# A nanobody against a LexA repressor DNA-binding domain

Target, a bacterial LexA repressor DNA-binding domain-containing protein: MDPLTEKQAACLQAIKTFHRIHGYAPSQSDLMRALGRNHKRSIQQTLAILKRKGAVDWAPGVARSIRAID

Starting nanobody: QVQLVESGGGLVQAGGSLRLACIASGRTSSINVMAWFRQAPGKEREFVAAIWLSDGSAYYGESVKGRFTISRDNAKNTVYLQMNRLKPEDTAVYFCAAIGFFFPDYVDESLVAFWGQGTQVTVSS

Predicted structure:
């Protein structure tokens, strides 16, 4: 499994932490605010990399379906 | 690795002002938020202020809101805390913190990625 960069690890931890705090999955907008990203494409690119590396998954087109893969 | 070095602490009379600085060095690419925490003797460390490095948006702890201002200079990798109208209860060691992500509704020091060594601020009556 490819290791995560520091930015990718921060995003993964933000996903896990949001779920722990709130009991539901973060939206892309929640992650943008938490990570200080100004453009949705930036967070979408990071999520795509995390999915390719096997760290997260989601249901396409379904809001708040992002989950960490343990 | 990120190293954080604080400066600007000292002794000041109540009602006075101080300006703290925190210089970050090393691999800062994963750091999105810089913050200040403080710890008074015998107390738990408490959140003071945070700033988003991307756009300079700030968030303040209730006890300092309106008196303290956090700012940043990204070209110098430096964050500042301007402390005005200081009170004896502001006496503490002030720590700079580097954070990968920040949720204003859930401030948890265990999520801090890197800490500075701290700088003492003493406010005399």
């Amino acid at each position: 499994m490819d290791p995560l960069t520091e930015k990718q690890a921060a995003c993964l931890q933000a996903i896990k932490t949001f779920h722990r705090i709130h009991g539901y999955a973060p939206s892309q907008s929640d992650l943008m605010r938490a990570l200080g990203r100004n453009h949705k494409r930036s967070i979408q690119q990071t999520l795509a990399i995390l999915k390719r590396k096997g760290a997260v998954d989601w249901a396409p087109g379904v809001a708040r379906s992002i989950r960490a893969i343990d | 690795q990120v190293q954080l070095v604080e400066s600007g602490g000292g002794l000041v009379q109540a009602g006075g002002s101080l300006r703290l600085a925190c210089i970050a060095s090393g691999r800062t690419s994963s750091i999105n938020v810089m913050a200040w925490f403080r710890q008074a003797p015998g107390k738990e460390r408490e959140f003071v202020a945070a700033i988003w490095l991307s756009d300079g948006s700030a968030y303040y702890g209730e006890s300092v809101k309106g008196r303290f201002t956090i700012s940043r200079d990204n070209a110098k990798n430096t964050v500042y805390l301007q402390m005005n109208r200081l009170k004896p209860e502001d006496t503490a060691v002030y720590f700079c913190a580097a954070i990968g992500f920040f949720f204003p509704d859930y401030v948890d020091e265990s999520l801090v990625a890197f800490w500075g060594q701290g700088t003492q601020v003493t406010v005399s009556s």

The site was mostly helical, formed by the target's stretch from Glu6 to His22, its Arg33 to Leu35, and the loop beginning at Gly36. The nanobody began with CDR3 across both helical segments, CDR1 beside target Glu6 and Leu35, and CDR2 by the loop. Numbering is sequential along each chain and follows no antibody scheme. All structures and binding outcomes here were computed, not measured.

## CDR3 at the helices

In the first round, threonine in place of Phe103 left the nanobody with far worse predicted binding. The ring had rested against target Ala14, Thr17, Phe18 and Ala34, and the variant could not be placed reliably. A small polar side chain probably could not cover this largely nonpolar patch. The starting design remained the running best.

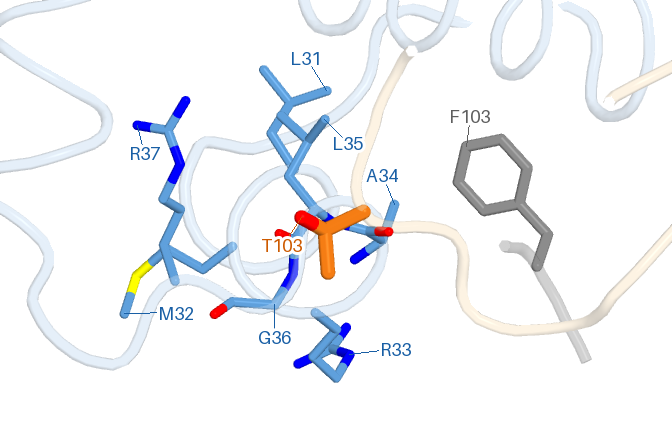
Threonine (orange) in place of Phe103 (gray), overlaid on the earlier pose, with target Leu31 to Arg37 in blue. Throughout, dashed lines are the polar contacts of just the one model drawn; the text counts only contacts that most of the models share.

When aspartate was introduced in place of Phe102, the predicted verdict was severe impairment. Phe102 had made a backbone-to-backbone hydrogen bond with target Ala34, whereas the variant had no dependable pose. That bond needs no particular side chain, so the ring may have mattered for the shape of the loop. The change was dropped.

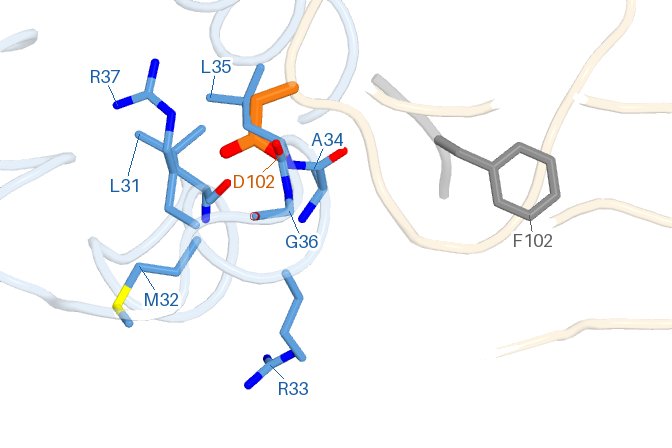
Aspartate in place of Phe102, overlaid on the earlier pose, with target Leu31 to Arg37.

## CDR1 and CDR3 along the helical face

Tryptophan in place of Ser29 left predicted binding about as it was, and was not kept. Serine had grazed target Glu6 and Lys7, and tryptophan only brushed Lys7, while binder Asn32 lost its hydrogen bond to the backbone of target Leu35. At this edge of the site, the large ring apparently found little to bury.

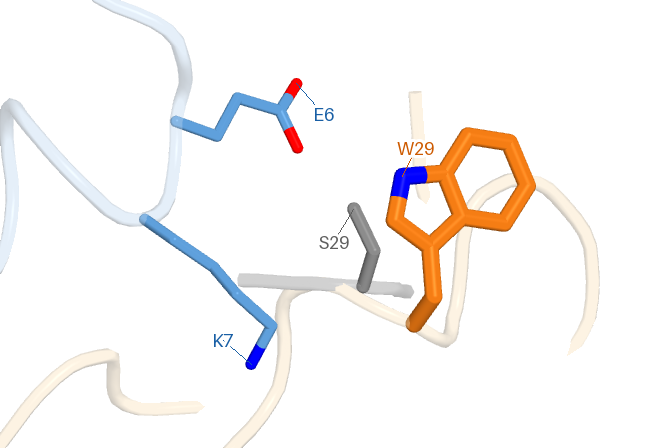
Tryptophan in place of Ser29, with target Glu6 and Lys7.

With tryptophan in place of Phe103, the modelled association deteriorated. Tryptophan kept the old packing partners, reached target Asp30 and Leu31, and formed a hydrogen bond to the backbone of target Ala14. These added contacts do not explain the decline, though the larger ring may have fitted with some strain. Phenylalanine stayed.

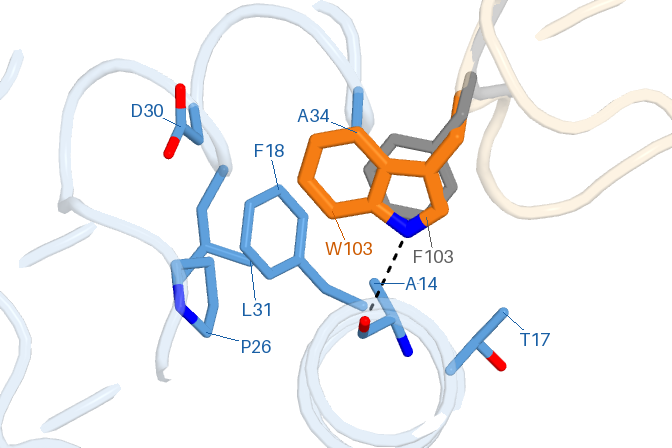
Tryptophan in place of Phe103, with target Ala14, Thr17, Phe18, Asp30, Leu31 and Ala34.

As for tyrosine in place of Gly100, the nanobody ended up with better predicted binding. Glycine had only skimmed target Ala34 and Leu35, whereas tyrosine lay against target Ala10. Covering that small nonpolar side chain plausibly outweighed the losses elsewhere: binder Ser30 and Asn32 stopped packing against target Glu6 and Leu35, respectively, and binder Ser54 lost its hydrogen bond to the backbone of target Gly36. This became the running best.

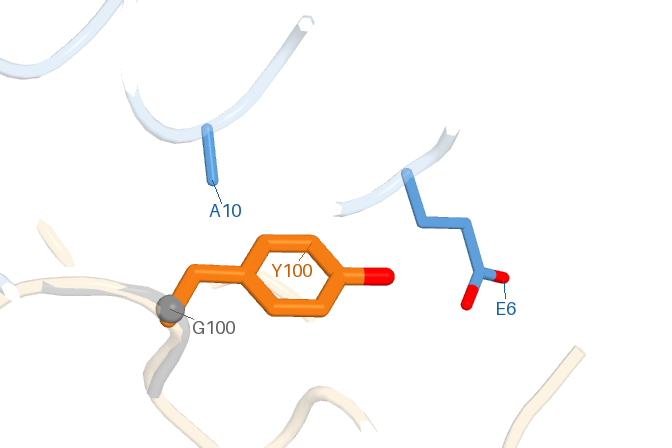
Tyrosine in place of Gly100, with target Glu6 and Ala10.

When methionine was put in place of Ser30, the prediction was essentially unchanged. A hydrogen bond to target Glu6 gave way to packing against Glu6 and Lys7, and binder Asp105 gained a hydrogen bond to target His22. It looked like an even trade, and serine was retained.

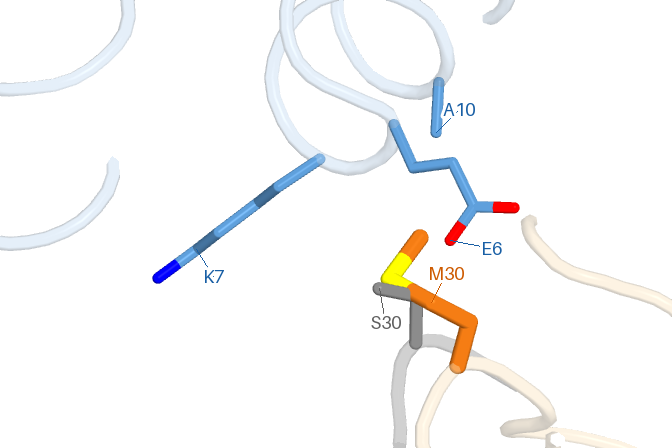
Methionine in place of Ser30, with target Glu6, Lys7 and Ala10.

Methionine in place of Phe103 greatly weakened predicted binding and was discarded. In the running best, the ring touched target Ile21 as well as its original partners, but the variant gave no trustworthy pose. Methionine is nonpolar but flexible, which suggested that the patch needed a flat, rigid shape as well as hydrophobicity.

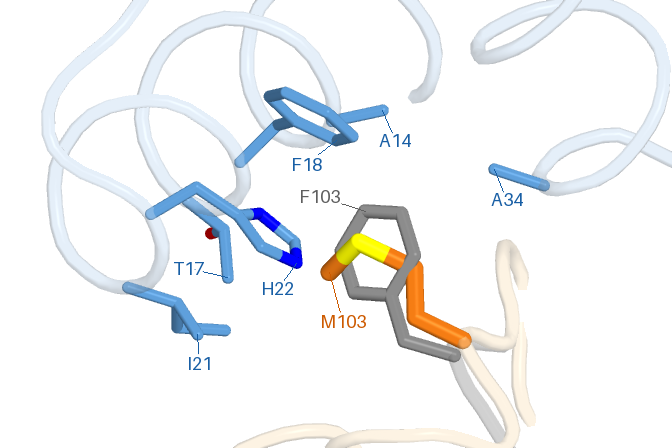
Methionine in place of Phe103, with target Ala14, Thr17, Phe18, Ile21 and Ala34.

## CDR2 at the target loop, and nearby CDR3 positions

With phenylalanine in place of Trp52, the modelled association improved greatly. Tryptophan had been lying against target Ala34, Leu35 and Gly36, and phenylalanine settled against Arg33 and Gly36. Binder Asn32 regained its packing on target Leu35, binder Ser54 recovered its hydrogen bond to target Gly36, and binder Leu111 met target Thr17. The smaller ring may have let the surrounding loops seat more closely. The new running best carried both Phe52 and Tyr100.

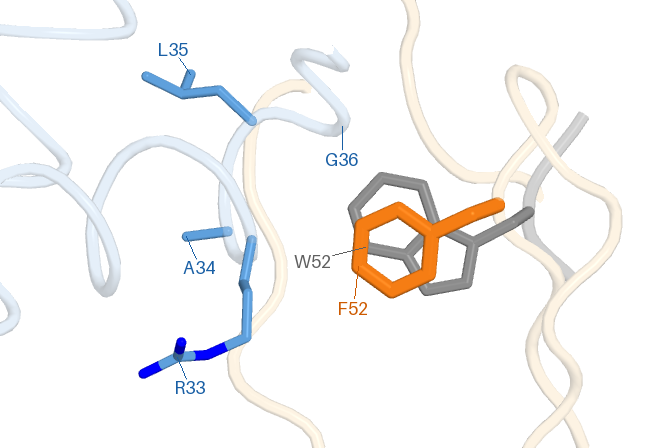
Phenylalanine in place of Trp52, with target Arg33 to Gly36.

As for leucine in place of Ile99, the nanobody was predicted to bind about as well as before. Neither isomer touched the target consistently. Binder Tyr100 gained packing and a hydrogen bond with target Glu6, perhaps offsetting the loss of a salt bridge that binder Arg27 had by then formed with that glutamate. Isoleucine stayed.

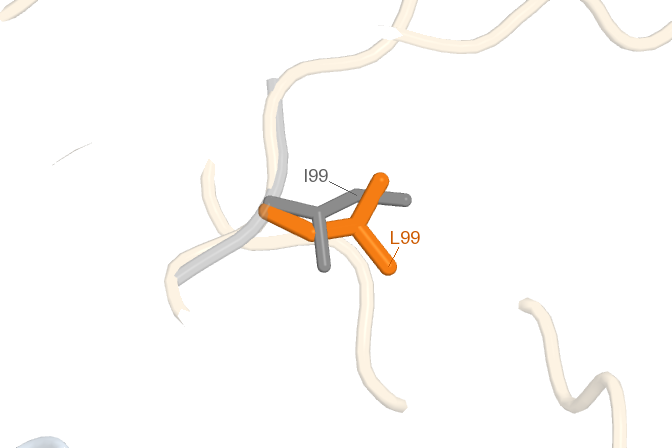
Leucine in place of Ile99, with no target residue near enough to be drawn.

When isoleucine was introduced in place of Phe103, the predicted result was a large impairment. It held on to target Thr17 and Phe18 but lost Ala14, Ile21 and Ala34. The short, branched side chain seemed unable to span the two helices as the ring had, and it was not kept.

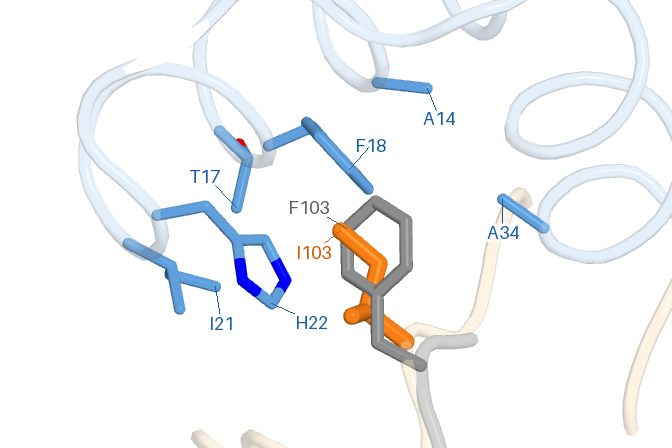
Isoleucine in place of Phe103, with target Ala14, Thr17, Phe18, Ile21 and Ala34.

Valine in place of Phe52 sharply weakened predicted binding. The ring's packing against target Arg33 and Gly36 vanished, and valine made no lasting contact. Binder Ser30, Asn32 and Ser54 lost their respective hydrogen bonds to target Glu6, Leu35 and Gly36, although Ser30 now touched target Lys7 and Asn32 bonded to the backbone of target Ala34. The position seemed to need an intermediate size, with valine too small and tryptophan too bulky, and Phe52 remained.

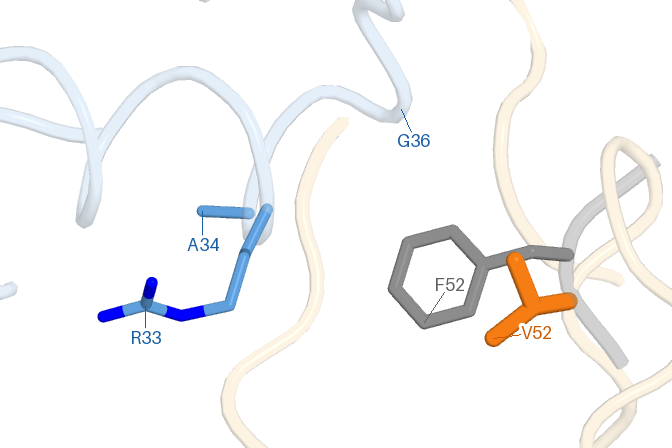
Valine in place of Phe52, with target Arg33, Ala34 and Gly36.

## The aromatic stretch of CDR3

With tryptophan in place of Phe102, the computed association worsened. The backbone hydrogen bond with target Ala34 survived, but binder Leu111 came away from target Thr17. The extra bulk may have shifted another part of CDR3, and the change was set aside.

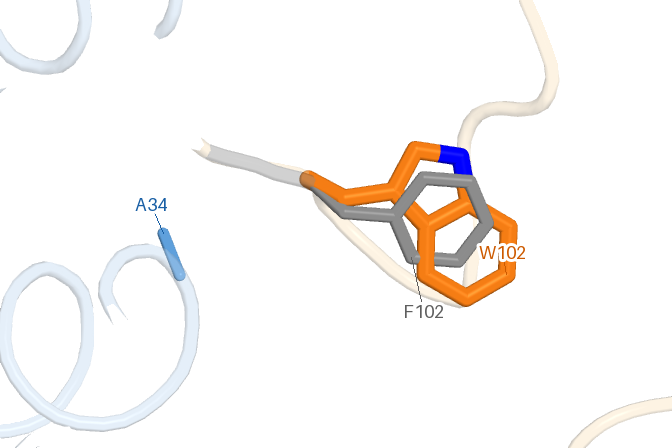
Tryptophan in place of Phe102, with target Ala34.

In the round with valine in place of Tyr106, the nanobody ended up with poorer predicted binding. Valine still touched target Ile21, as tyrosine had, but binder Phe103 lost its own contact with that residue. Tyrosine, which was retained, may have helped to position the nearby ring.

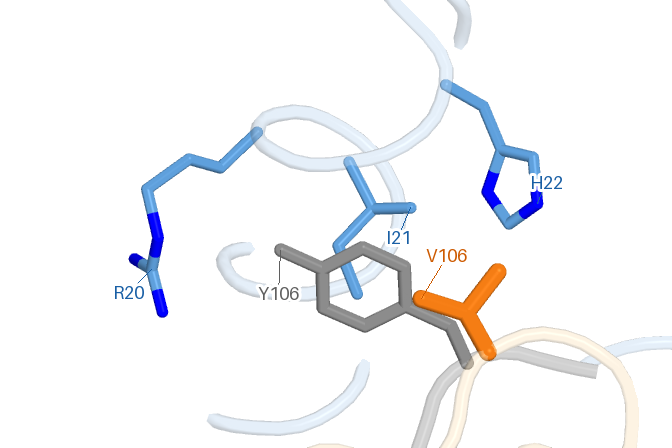
Valine in place of Tyr106, with target Arg20, Ile21 and His22.

When tyrosine was put in place of Phe101, the predicted verdict was no real difference. The ring kept its contacts with target Gln13, Ala14, Thr17, Ala34 and Leu35 and added a hydrogen bond to Thr17. That bond perhaps only repaid the cost of taking a hydroxyl out of water. The running best kept phenylalanine.

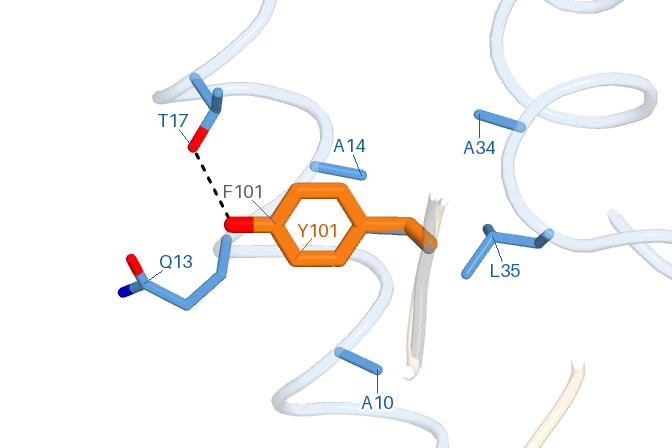
Tyrosine in place of Phe101, with target Gln13, Ala14, Thr17, Ala34 and Leu35.

Tryptophan in place of Tyr100 greatly weakened modelled binding and was dropped. It preserved the packing on target Ala10 and reached Glu6, but that glutamate lost its salt bridge with binder Arg27 and its hydrogen bond with binder Ser30. Binder Leu111 also left target Thr17. The broader ring probably crowded out the glutamate's polar partners.

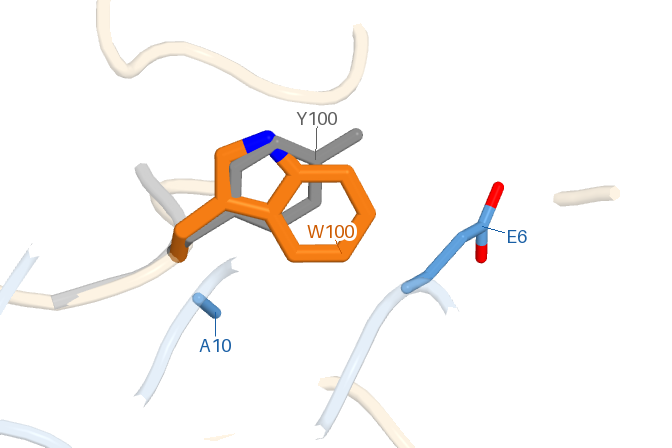
Tryptophan in place of Tyr100, with target Glu6 and Ala10.

With serine in place of Phe103, the predicted association deteriorated severely. The ring had linked target Ala14, Thr17, Phe18 and Ile21 with Ala34, and without it no reliable pose emerged. Like threonine, serine was presumably too small and polar for this surface. The running best was unchanged.

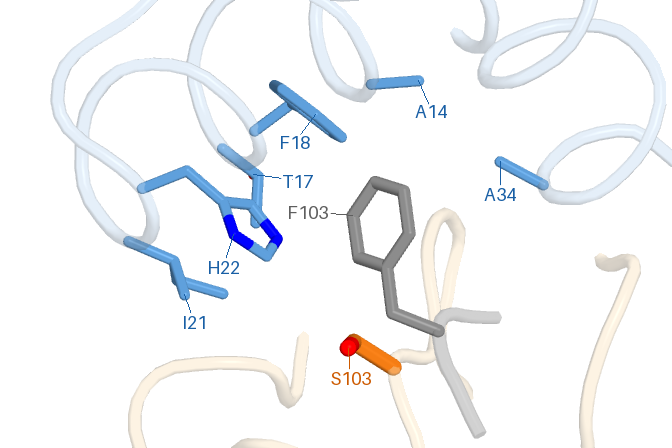
Serine in place of Phe103, with target Ala14, Thr17, Phe18, Ile21 and Ala34.

As for tyrosine in place of Phe102, the nanobody was predicted to bind far worse, and phenylalanine stayed. Both residues made the same backbone hydrogen bond with target Ala34, so the contacts do not explain why an added hydroxyl cost so much.

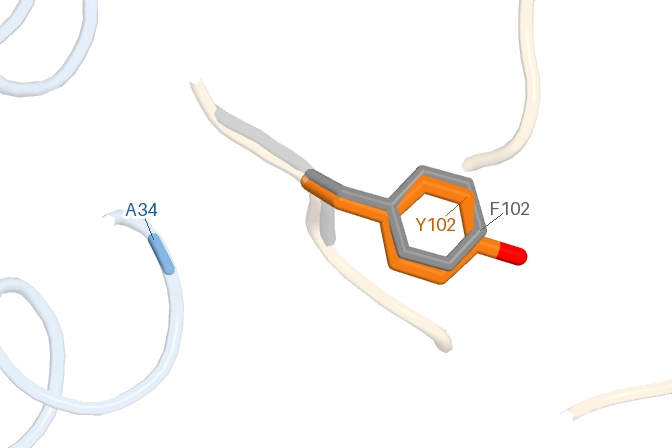
Tyrosine in place of Phe102, with target Ala34.

## The whole interface

The best design overall had phenylalanine in place of Trp52 and tyrosine in place of Gly100. It was predicted to bind far better than the start, with a confidently modelled interface.

Final nanobody: QVQLVESGGGLVQAGGSLRLACIASGRTSSINVMAWFRQAPGKEREFVAAIFLSDGSAYYGESVKGRFTISRDNAKNTVYLQMNRLKPEDTAVYFCAAIYFFFPDYVDESLVAFWGQGTQVTVSS

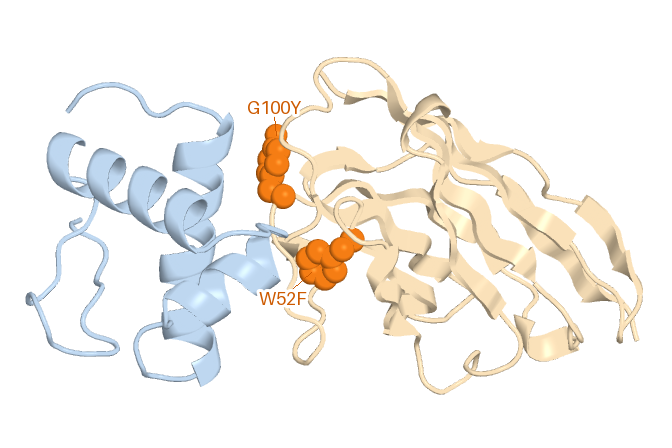
The final complex, with the target in pale blue, the binder in pale orange and the side chains that differ from the start as orange spheres.

The predictions favored an aromatic CDR3 laid across the target's helices. Binder position 103 called for phenylalanine between target Phe18 and Ala34, since polar, aliphatic and larger replacements all fared worse. Phenylalanine was also preferred at 102, although its contact ran through the backbone, while 101 accepted phenylalanine or tyrosine. Tyrosine suited position 100, over target Ala10, and did better than valine at 106, beside target Ile21. In CDR2, phenylalanine was the best fit tried at 52, against target Arg33 and Gly36.

Around these rings, the favored design kept polar partners: binder Arg27 and Ser30 for target Glu6, and binder Asn32 and Ser54 for the target backbone at Leu35 and Gly36. The changes tried at binder positions 29, 30 and 99 offered no clear gain. The predictions argued against replacing the interface rings with small or flexible side chains, and against tryptophan at 52, 100, 102 or 103, even where it touched more of the target.